A minibinder for a Microcystis DUF1822 protein

The starting design is a 69-residue helical minibinder that rests its first and third helices against a DUF1822 family protein from Microcystis.

Target: MKIQTFLEHFYLHDSGIDNYQYFPIEQQLILTIELPEPENIIGYLYFFGVKNLISDPDINQIQWGEQCNGVILNIAGSPSLDSLNEQIEILLEVVDYPEKIKTVFVLNFLAFDIKWIPLN

Starting design: SREERNQAIKRAIRILMKLIREGGGDGSLDVVRELDRTVEAAASPDNALLVEQYYDVRDELLEILRRNQ

Computed backbone of the complex, before any changes:
């Protein structure tokens, strides 16, 4: 299944994000997501074959933890020049306390697969 | 548990953020009243920064609702 098709049917806008983990050697990106009401299901969203990951600003500046809060503003896939891969864009809003700095991160990368694994 | 209480407060913040993005509207005050009860029940000294965040976001929403009157 194409990632674009998955994202069209698995609605993630306004979902909470509690963690971001990028493993470049494994080419894997893992987002810890809380689905919006009424489900409130927490799970892992996996991207596979991750290449050319760019974040603006640099998302690695975020210290994820119990006091850090984030929301997915948008997530979508589109065709790439390589028929195997798709171009993925994610907009995240993260608030870092106690500084009260609200930052919107734009992530862009190529990937060839996606998987949702619920924790409950 | 502490994790469940913290997650409840985070969820409340996320609901308020969504209301702000949508511009508020009718029923927003009823939602705020329900979220206040949830946050008050979950609040403790060890999650004070989350509680502070909740009230900051709540104040932002209430200002939007005031301007729209």
């Amino acid at each position: 299944m194409k990632i674009q098709t998955f994202l069209e049917h698995f609605y993630l806008h306004d979902s909470g994000i509690d963690n971001y983990q990028y493993f470049p050697i494994e080419q894997q990106l893992i987002l810890t997501i809380e689905l919006p009401e009424p489900e409130n299901i927490i799970g892992y969203l996996y991207f596979f074959g991750v290449k050319n990951l760019i974040s603006d600003p640099d998302i690695n500046q975020i210290q994820w933890g119990e006091q850090c809060n984030g929301v997915i503003l948008n997530i979508a896939g589109s065709p790439s020049l390589d028929s195997l891969n798709e171009q993925i864009e994610i907009l995240l809003e993260v608030v870092d306390y106690p500084e009260k700095i609200k930052t919107v991160f734009v992530l862009n990368f190529l990937a060839f697969d996606i998987k949702w694994i619920p924790l409950n | 548990s502490r994790e469940e209480r913290n997650q409840a407060i985070k969820r409340a913040i996320r609901i308020l953020m969504k209301l702000i993005r949508e511009g508020g509207g009718d029923g927003s005050l009823d939602v705020v009243r329900e979220l206040d009860r949830t946050v008050e029940a979950a609040a403790s000294p060890d999650n004070a920064l989350l509680v502070e965040q909740y009230y900051d976001v709540r104040d932002e929403l209430l200002e939007i609702l005031r301007r729209n009157q």

On helix 1, K10, R11, R14, K18 and R21 face the target's acidic strand residues D14, D18 and E34. Helix 3 lies against target Q67 and the stretch from V95 to K102. All structures and outcomes here are predicted by computation, not measured. Each candidate mutates the binder's best version so far, called the baseline, and its mutations are kept only if it ranks higher.

1. Q: Q7 hydrogen-bonds to target D18, while L35 on helix 2 has no lasting target contact. What does Q7R+L35V do? A: It ranks higher and becomes the baseline. R7 rests against target I42, and V35 stays out of the interface. Extra positive charge may suit this acidic surface, though neither mutation is tested alone.

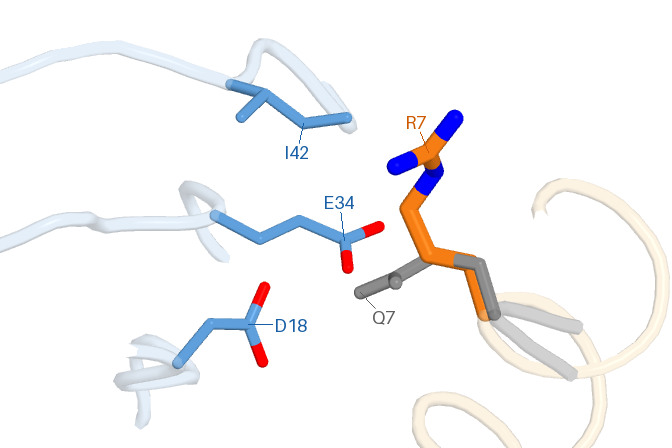
Q7R beside target D18, E34 and I42, with the old side chain gray, the new one orange and target residues blue. Throughout, dashed lines are the polar contacts of just the one model drawn; some don't hold up in repeat predictions, and the text doesn't count them.

2. Q: R14 pairs with target E34 and lies over G16 and V71, while L49 and L50 hold target Q67. How does R14N+L49M+L50Q fare? A: It ranks far lower, with no reliable predicted placement. Short, neutral asparagine probably cannot replace arginine's salt bridge, though the leucines may also matter.

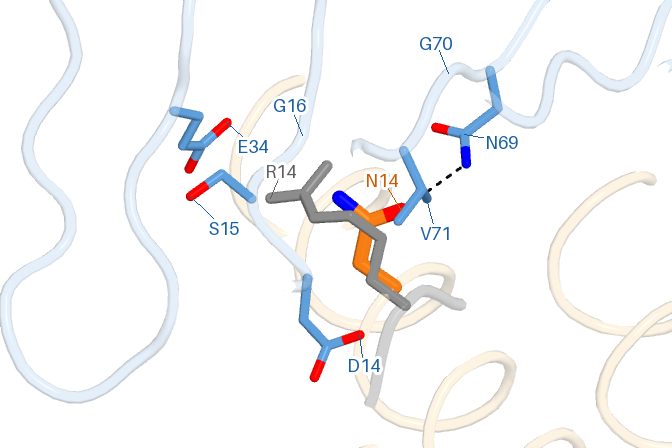
R14N near target G16, E34 and V71.

3. Q: K10 binds target D18 and the backbone of E66 and C68. R11 and R21 pair with target E34 and D14, respectively. What about K10A+R11K+R21K? A: This candidate ranks far lower and finds no convincing pose. Alanine cannot make lysine's side-chain hydrogen bonds, which may cost more than the two charge-preserving swaps.

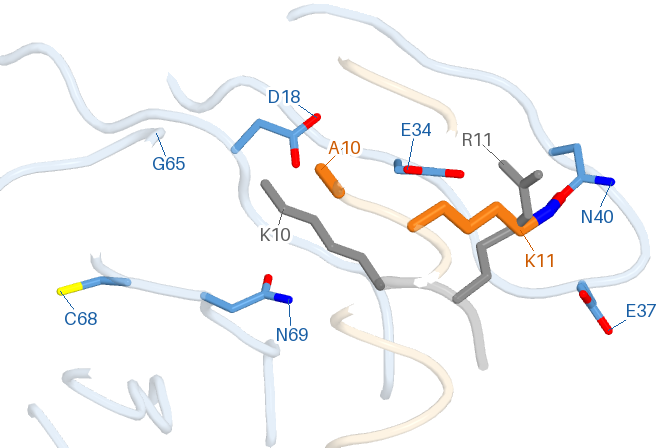
R11K and K10A near target D18, E34 and C68.

4. Q: K10 links target D18 to the nearby loop, K18 pairs with target D14, and L49 touches target Q67. Where does K10R+K18R+L49R land? A: Lower. R49 gains a salt bridge to target D96, but R18 loses its own, and R10 keeps target D18 without the loop's backbone bonds. Lysine's compact tip may fit that loop better.

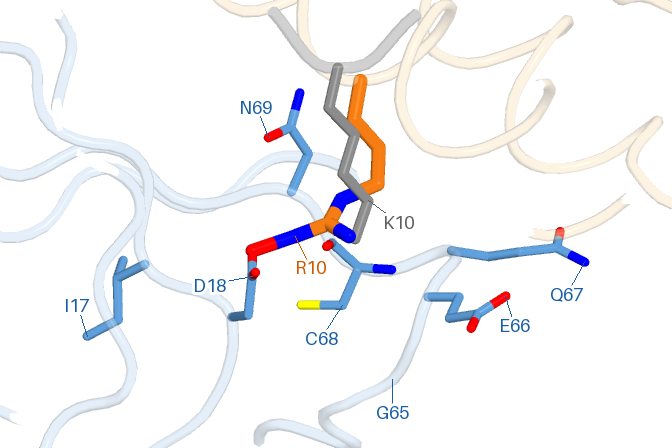
K10R beside target D18, E66, C68 and N69.

5. Q: R7, L49 and Q53 touch target I42, Q67 and Y97, respectively. What follows from R7Q+L49E+Q53M? A: The design ranks lower, although Q7 hydrogen-bonds to target D18 and E34, E49 bonds to target Q67, and M53 adds target V95. A more negative binder may suit this acidic target less well.

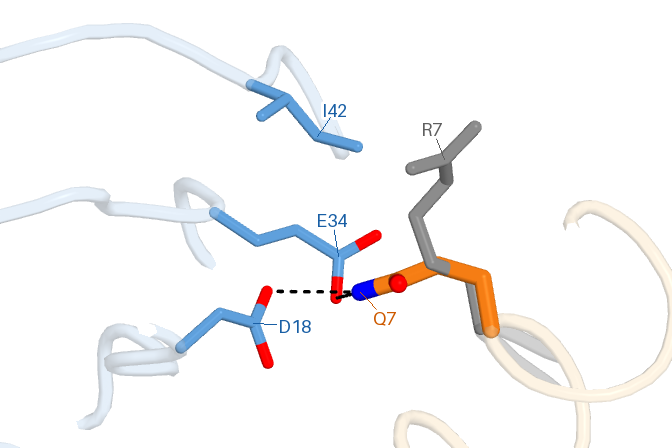
R7Q beside target D18, E34 and I42.

6. Q: V31 and A41 on helix 2 lack regular target contacts, while Q53 leans on target Y97. How does V31I+A41D+Q53A compare? A: It ranks higher and is carried forward. A53 still touches target Y97, and I31 and D41 remain outside the interface. K10 gains loop contacts but loses its salt bridge, so the contacts offer no clear explanation.

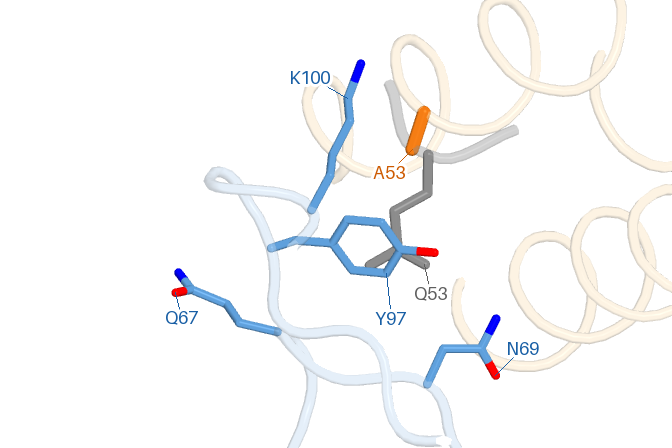
Q53A near target Q67, N69 and Y97.

7. Q: N6 grazes target E66, R7 lies against target E34 and I42, and L49 now meets target P98. What does N6S+R7Y+L49I bring? A: A lower rank. S6 touches target E66, Y7 target D18, and I49 target Y97 and P98. Losing a positive charge beside the acids may outweigh this packing.

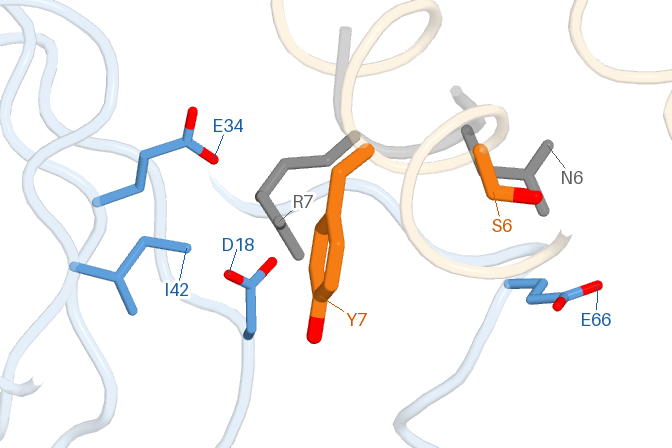
R7Y and N6S near target D18, E34 and E66.

8. Q: R14 bonds to target E34 and N69, while R21 pairs with target D14 and covers L73. What happens with R14K+R21N? A: The candidate ranks far lower, and its placement is uncertain. Lysine keeps the charge but may lack arginine's reach and spread of hydrogen bonds. The charge lost at position 21 could equally be responsible.

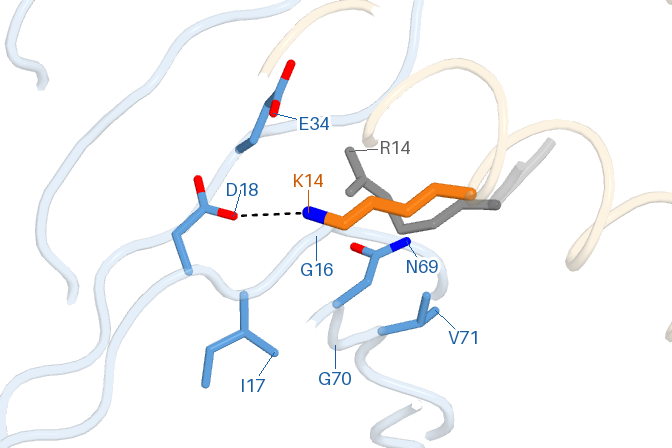
R14K near target G16, E34, N69 and V71.

9. Q: K10 bonds to the backbone of target G65, E66 and C68, M17 brushes target E93, V95 and K102, and K18 pairs with target D14. How does K10L+M17R+K18R rank? A: Far lower, with no dependable complex predicted. Leucine's side chain offers the loop no hydrogen bonds, a plausible cause among the three mutations.

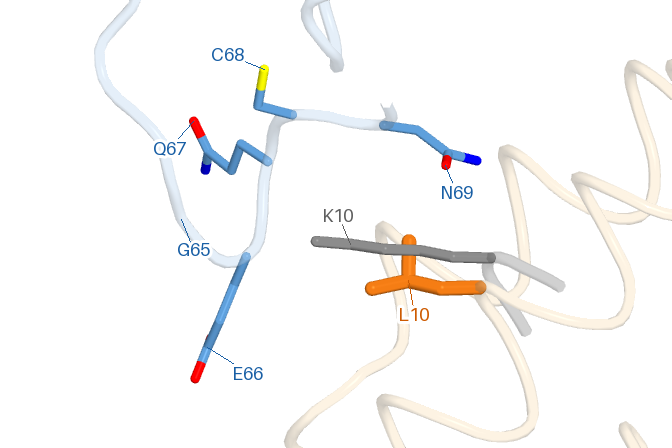
K10L beside the target loop from G65 to N69.

10. Q: I13 skims target N69 and Y97, while R14 and K18 form salt bridges to target E34 and D14, respectively. What comes of I13L+R14N+K18H? A: It ranks far lower and yields no trustworthy pose. Removing two positive charges that face target acids is the likely reason.

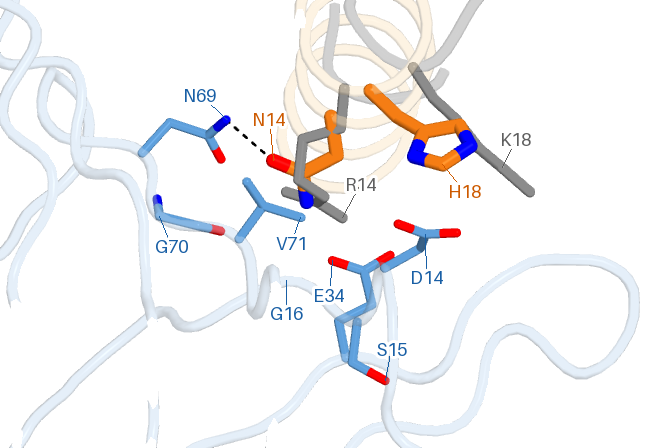
R14N and K18H near target D14, E34 and N69.

11. Q: R7 touches target E34 and I42, L49 touches target P98, and L29 on helix 2 has no settled target partner. What about R7Q+L29E+L49E? A: The rank is far lower. Q7 hydrogen-bonds to target D18 and E34, and E49 to target Q67. Each mutation makes the binder more negative, which may repel the target, and losing L29 might also disturb the fold.

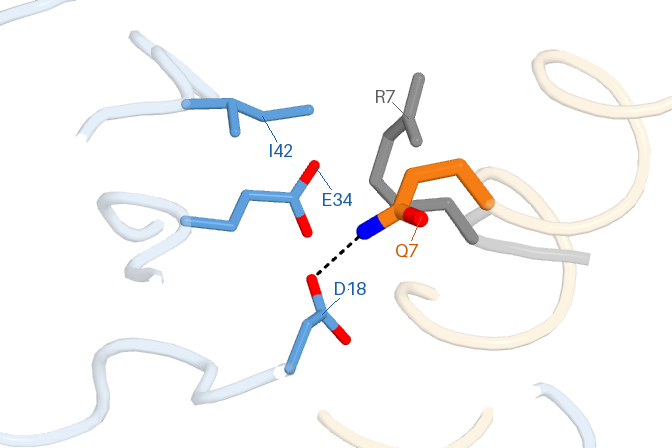
R7Q with target D18, E34 and I42.

12. Q: I13 lightly meets target N69 and Y97, the binder's E34 sits near the like-charged target E39, and A53 touches target Y97. How does I13T+E34S+A53Q do? A: It ranks higher, giving a new baseline. T13 grazes target N69 and V95, S34 has no lasting contact, and the restored Q53 bonds to the backbone of target Q67 while resting on V95 and D96. Reduced repulsion and this new fit may both contribute.

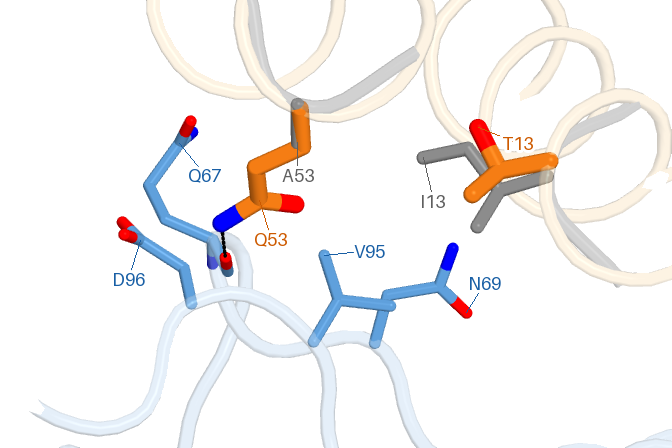
A53Q and I13T near target Q67, N69, V95 and D96, with the old binder laid onto the new pose.

13. Q: R21 bridges target D14 and E93 beside L73, and D56 touches target I101. What is the effect of R21W+D56V? A: The design ranks lower. W21 settles against target L73, L91 and V104, while V56 only brushes target K100. The added hydrophobic contact apparently does not repay two lost salt bridges, though D56V may share the blame.

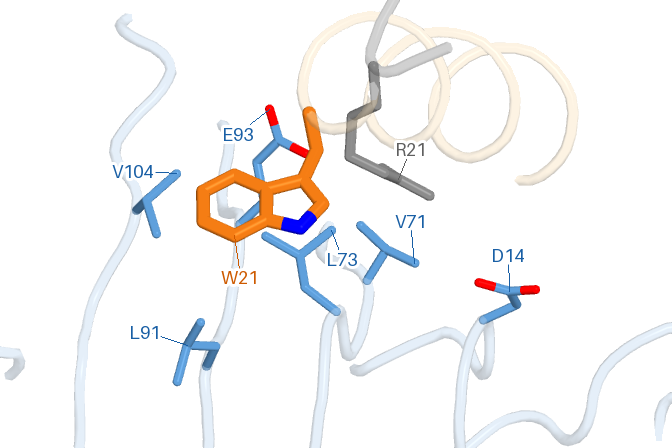
R21W among target D14, L73, L91, E93 and V104.

14. Q: R14 bonds to target E34 and N69 across G16 and V71, and Q53 holds the backbone of target Q67. Where does R14M+Q53M rank? A: Far lower, without a credible docking position. Methionine is long but cannot supply either residue's polar bonds, suggesting that bulk alone is insufficient.

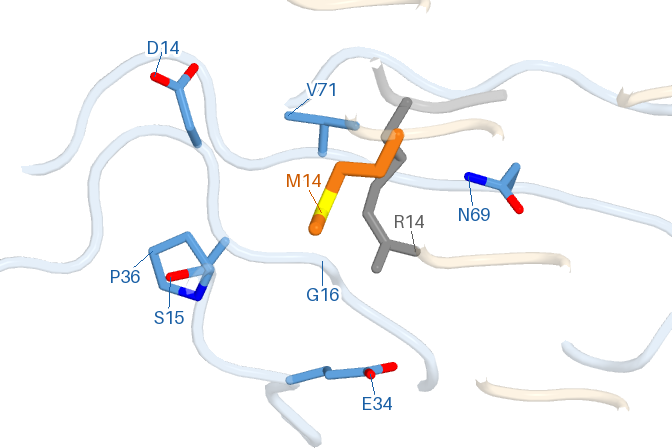
R14M near target G16, E34, N69 and V71.

15. Q: R7 now pairs with target D18 and E34, R21 pairs with target D14 and E93, and V57 touches target V95. What does R7L+R21I+V57W give? A: A far lower rank and no reliable pose. The aliphatic replacements cannot form those four salt bridges, and tryptophan may also crowd the interface.

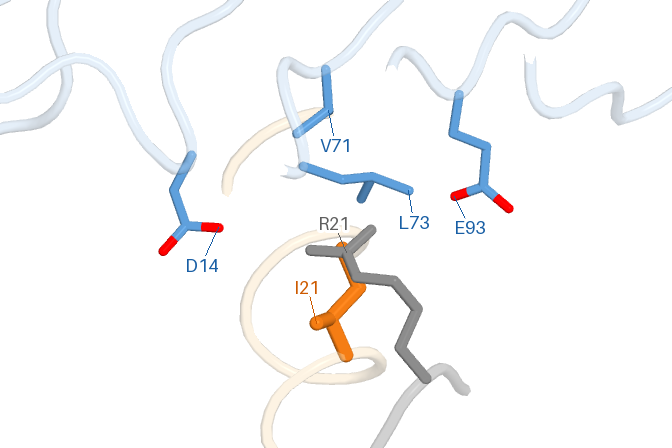
R21I near target D14, L73 and E93.

16. Q: L49 and L50 rest on target Q67, and D56 on target I101. How does L49S+L50H+D56L turn out? A: It ranks lower. S49 hydrogen-bonds to target Q67, H50 meets target E66 and Q67, and L56 meets target K100. Q53 loses target D96 and V57 loses target V95, so helix 3 may sit less snugly.

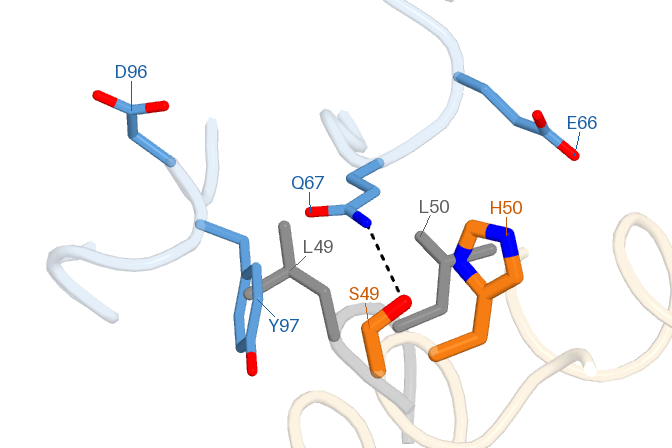
L49S and L50H near target E66, Q67 and Y97.

17. Q: T13 skims target N69 and V95, M17 lies against target E93, V95 and K102, and Y55 has no regular target contact. What about T13I+M17R+Y55F? A: This candidate ranks far lower. R17 pairs with target E93 and bonds to the backbone of N69, while I13 grazes target N69 and F55 stays clear. R14 loses its bond to target N69, so the new arginine may disrupt its neighbors.

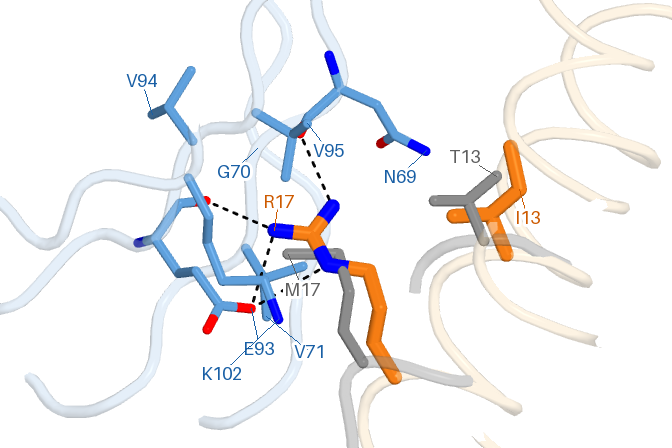
M17R and T13I near target N69, E93, V95 and K102.

The best design overall is candidate 12, which ranks far higher than the start and has a confidently predicted interface. It carries Q7R+I13T+V31I+E34S+L35V+A41D, with position 53 back at glutamine.

Final design: SREERNRAIKRATRILMKLIREGGGDGSLDIVRSVDRTVEDAASPDNALLVEQYYDVRDELLEILRRNQ

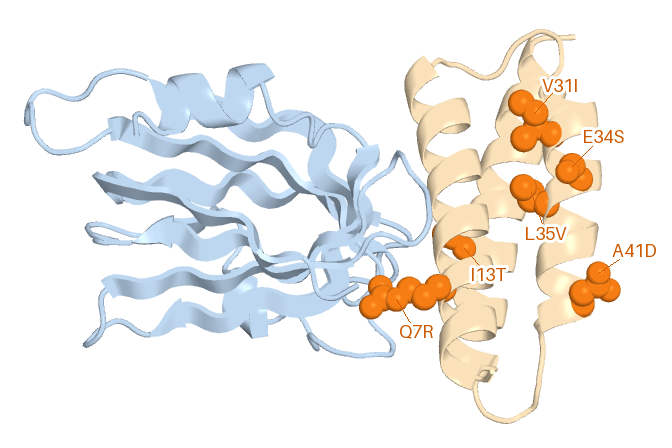
The final complex, with the target pale blue, the binder pale orange and side chains that differ from the start as orange spheres.

The predictions favor a positively charged face on helix 1, although mutations were always combined, so individual roles are inferred. R7, R11 and R14 surround target E34, while K18 and R21 engage target D14, and R21 also reaches target E93. Shape appears to matter alongside charge: lysine at 10 fits between target D18 and the loop backbone, arginine at 14 combines packing with polar bonds, and uncharged methionine at 17 covers the strand surface.

On helix 3, the predictions favor leucines at 49 and 50 against target Q67, Q53 and V57 against target V95, and E60 opposite target K102. They disfavor stripping charge from positions 7, 10, 14 and 21, placing arginine at 17, and trading salt bridges for hydrophobic bulk.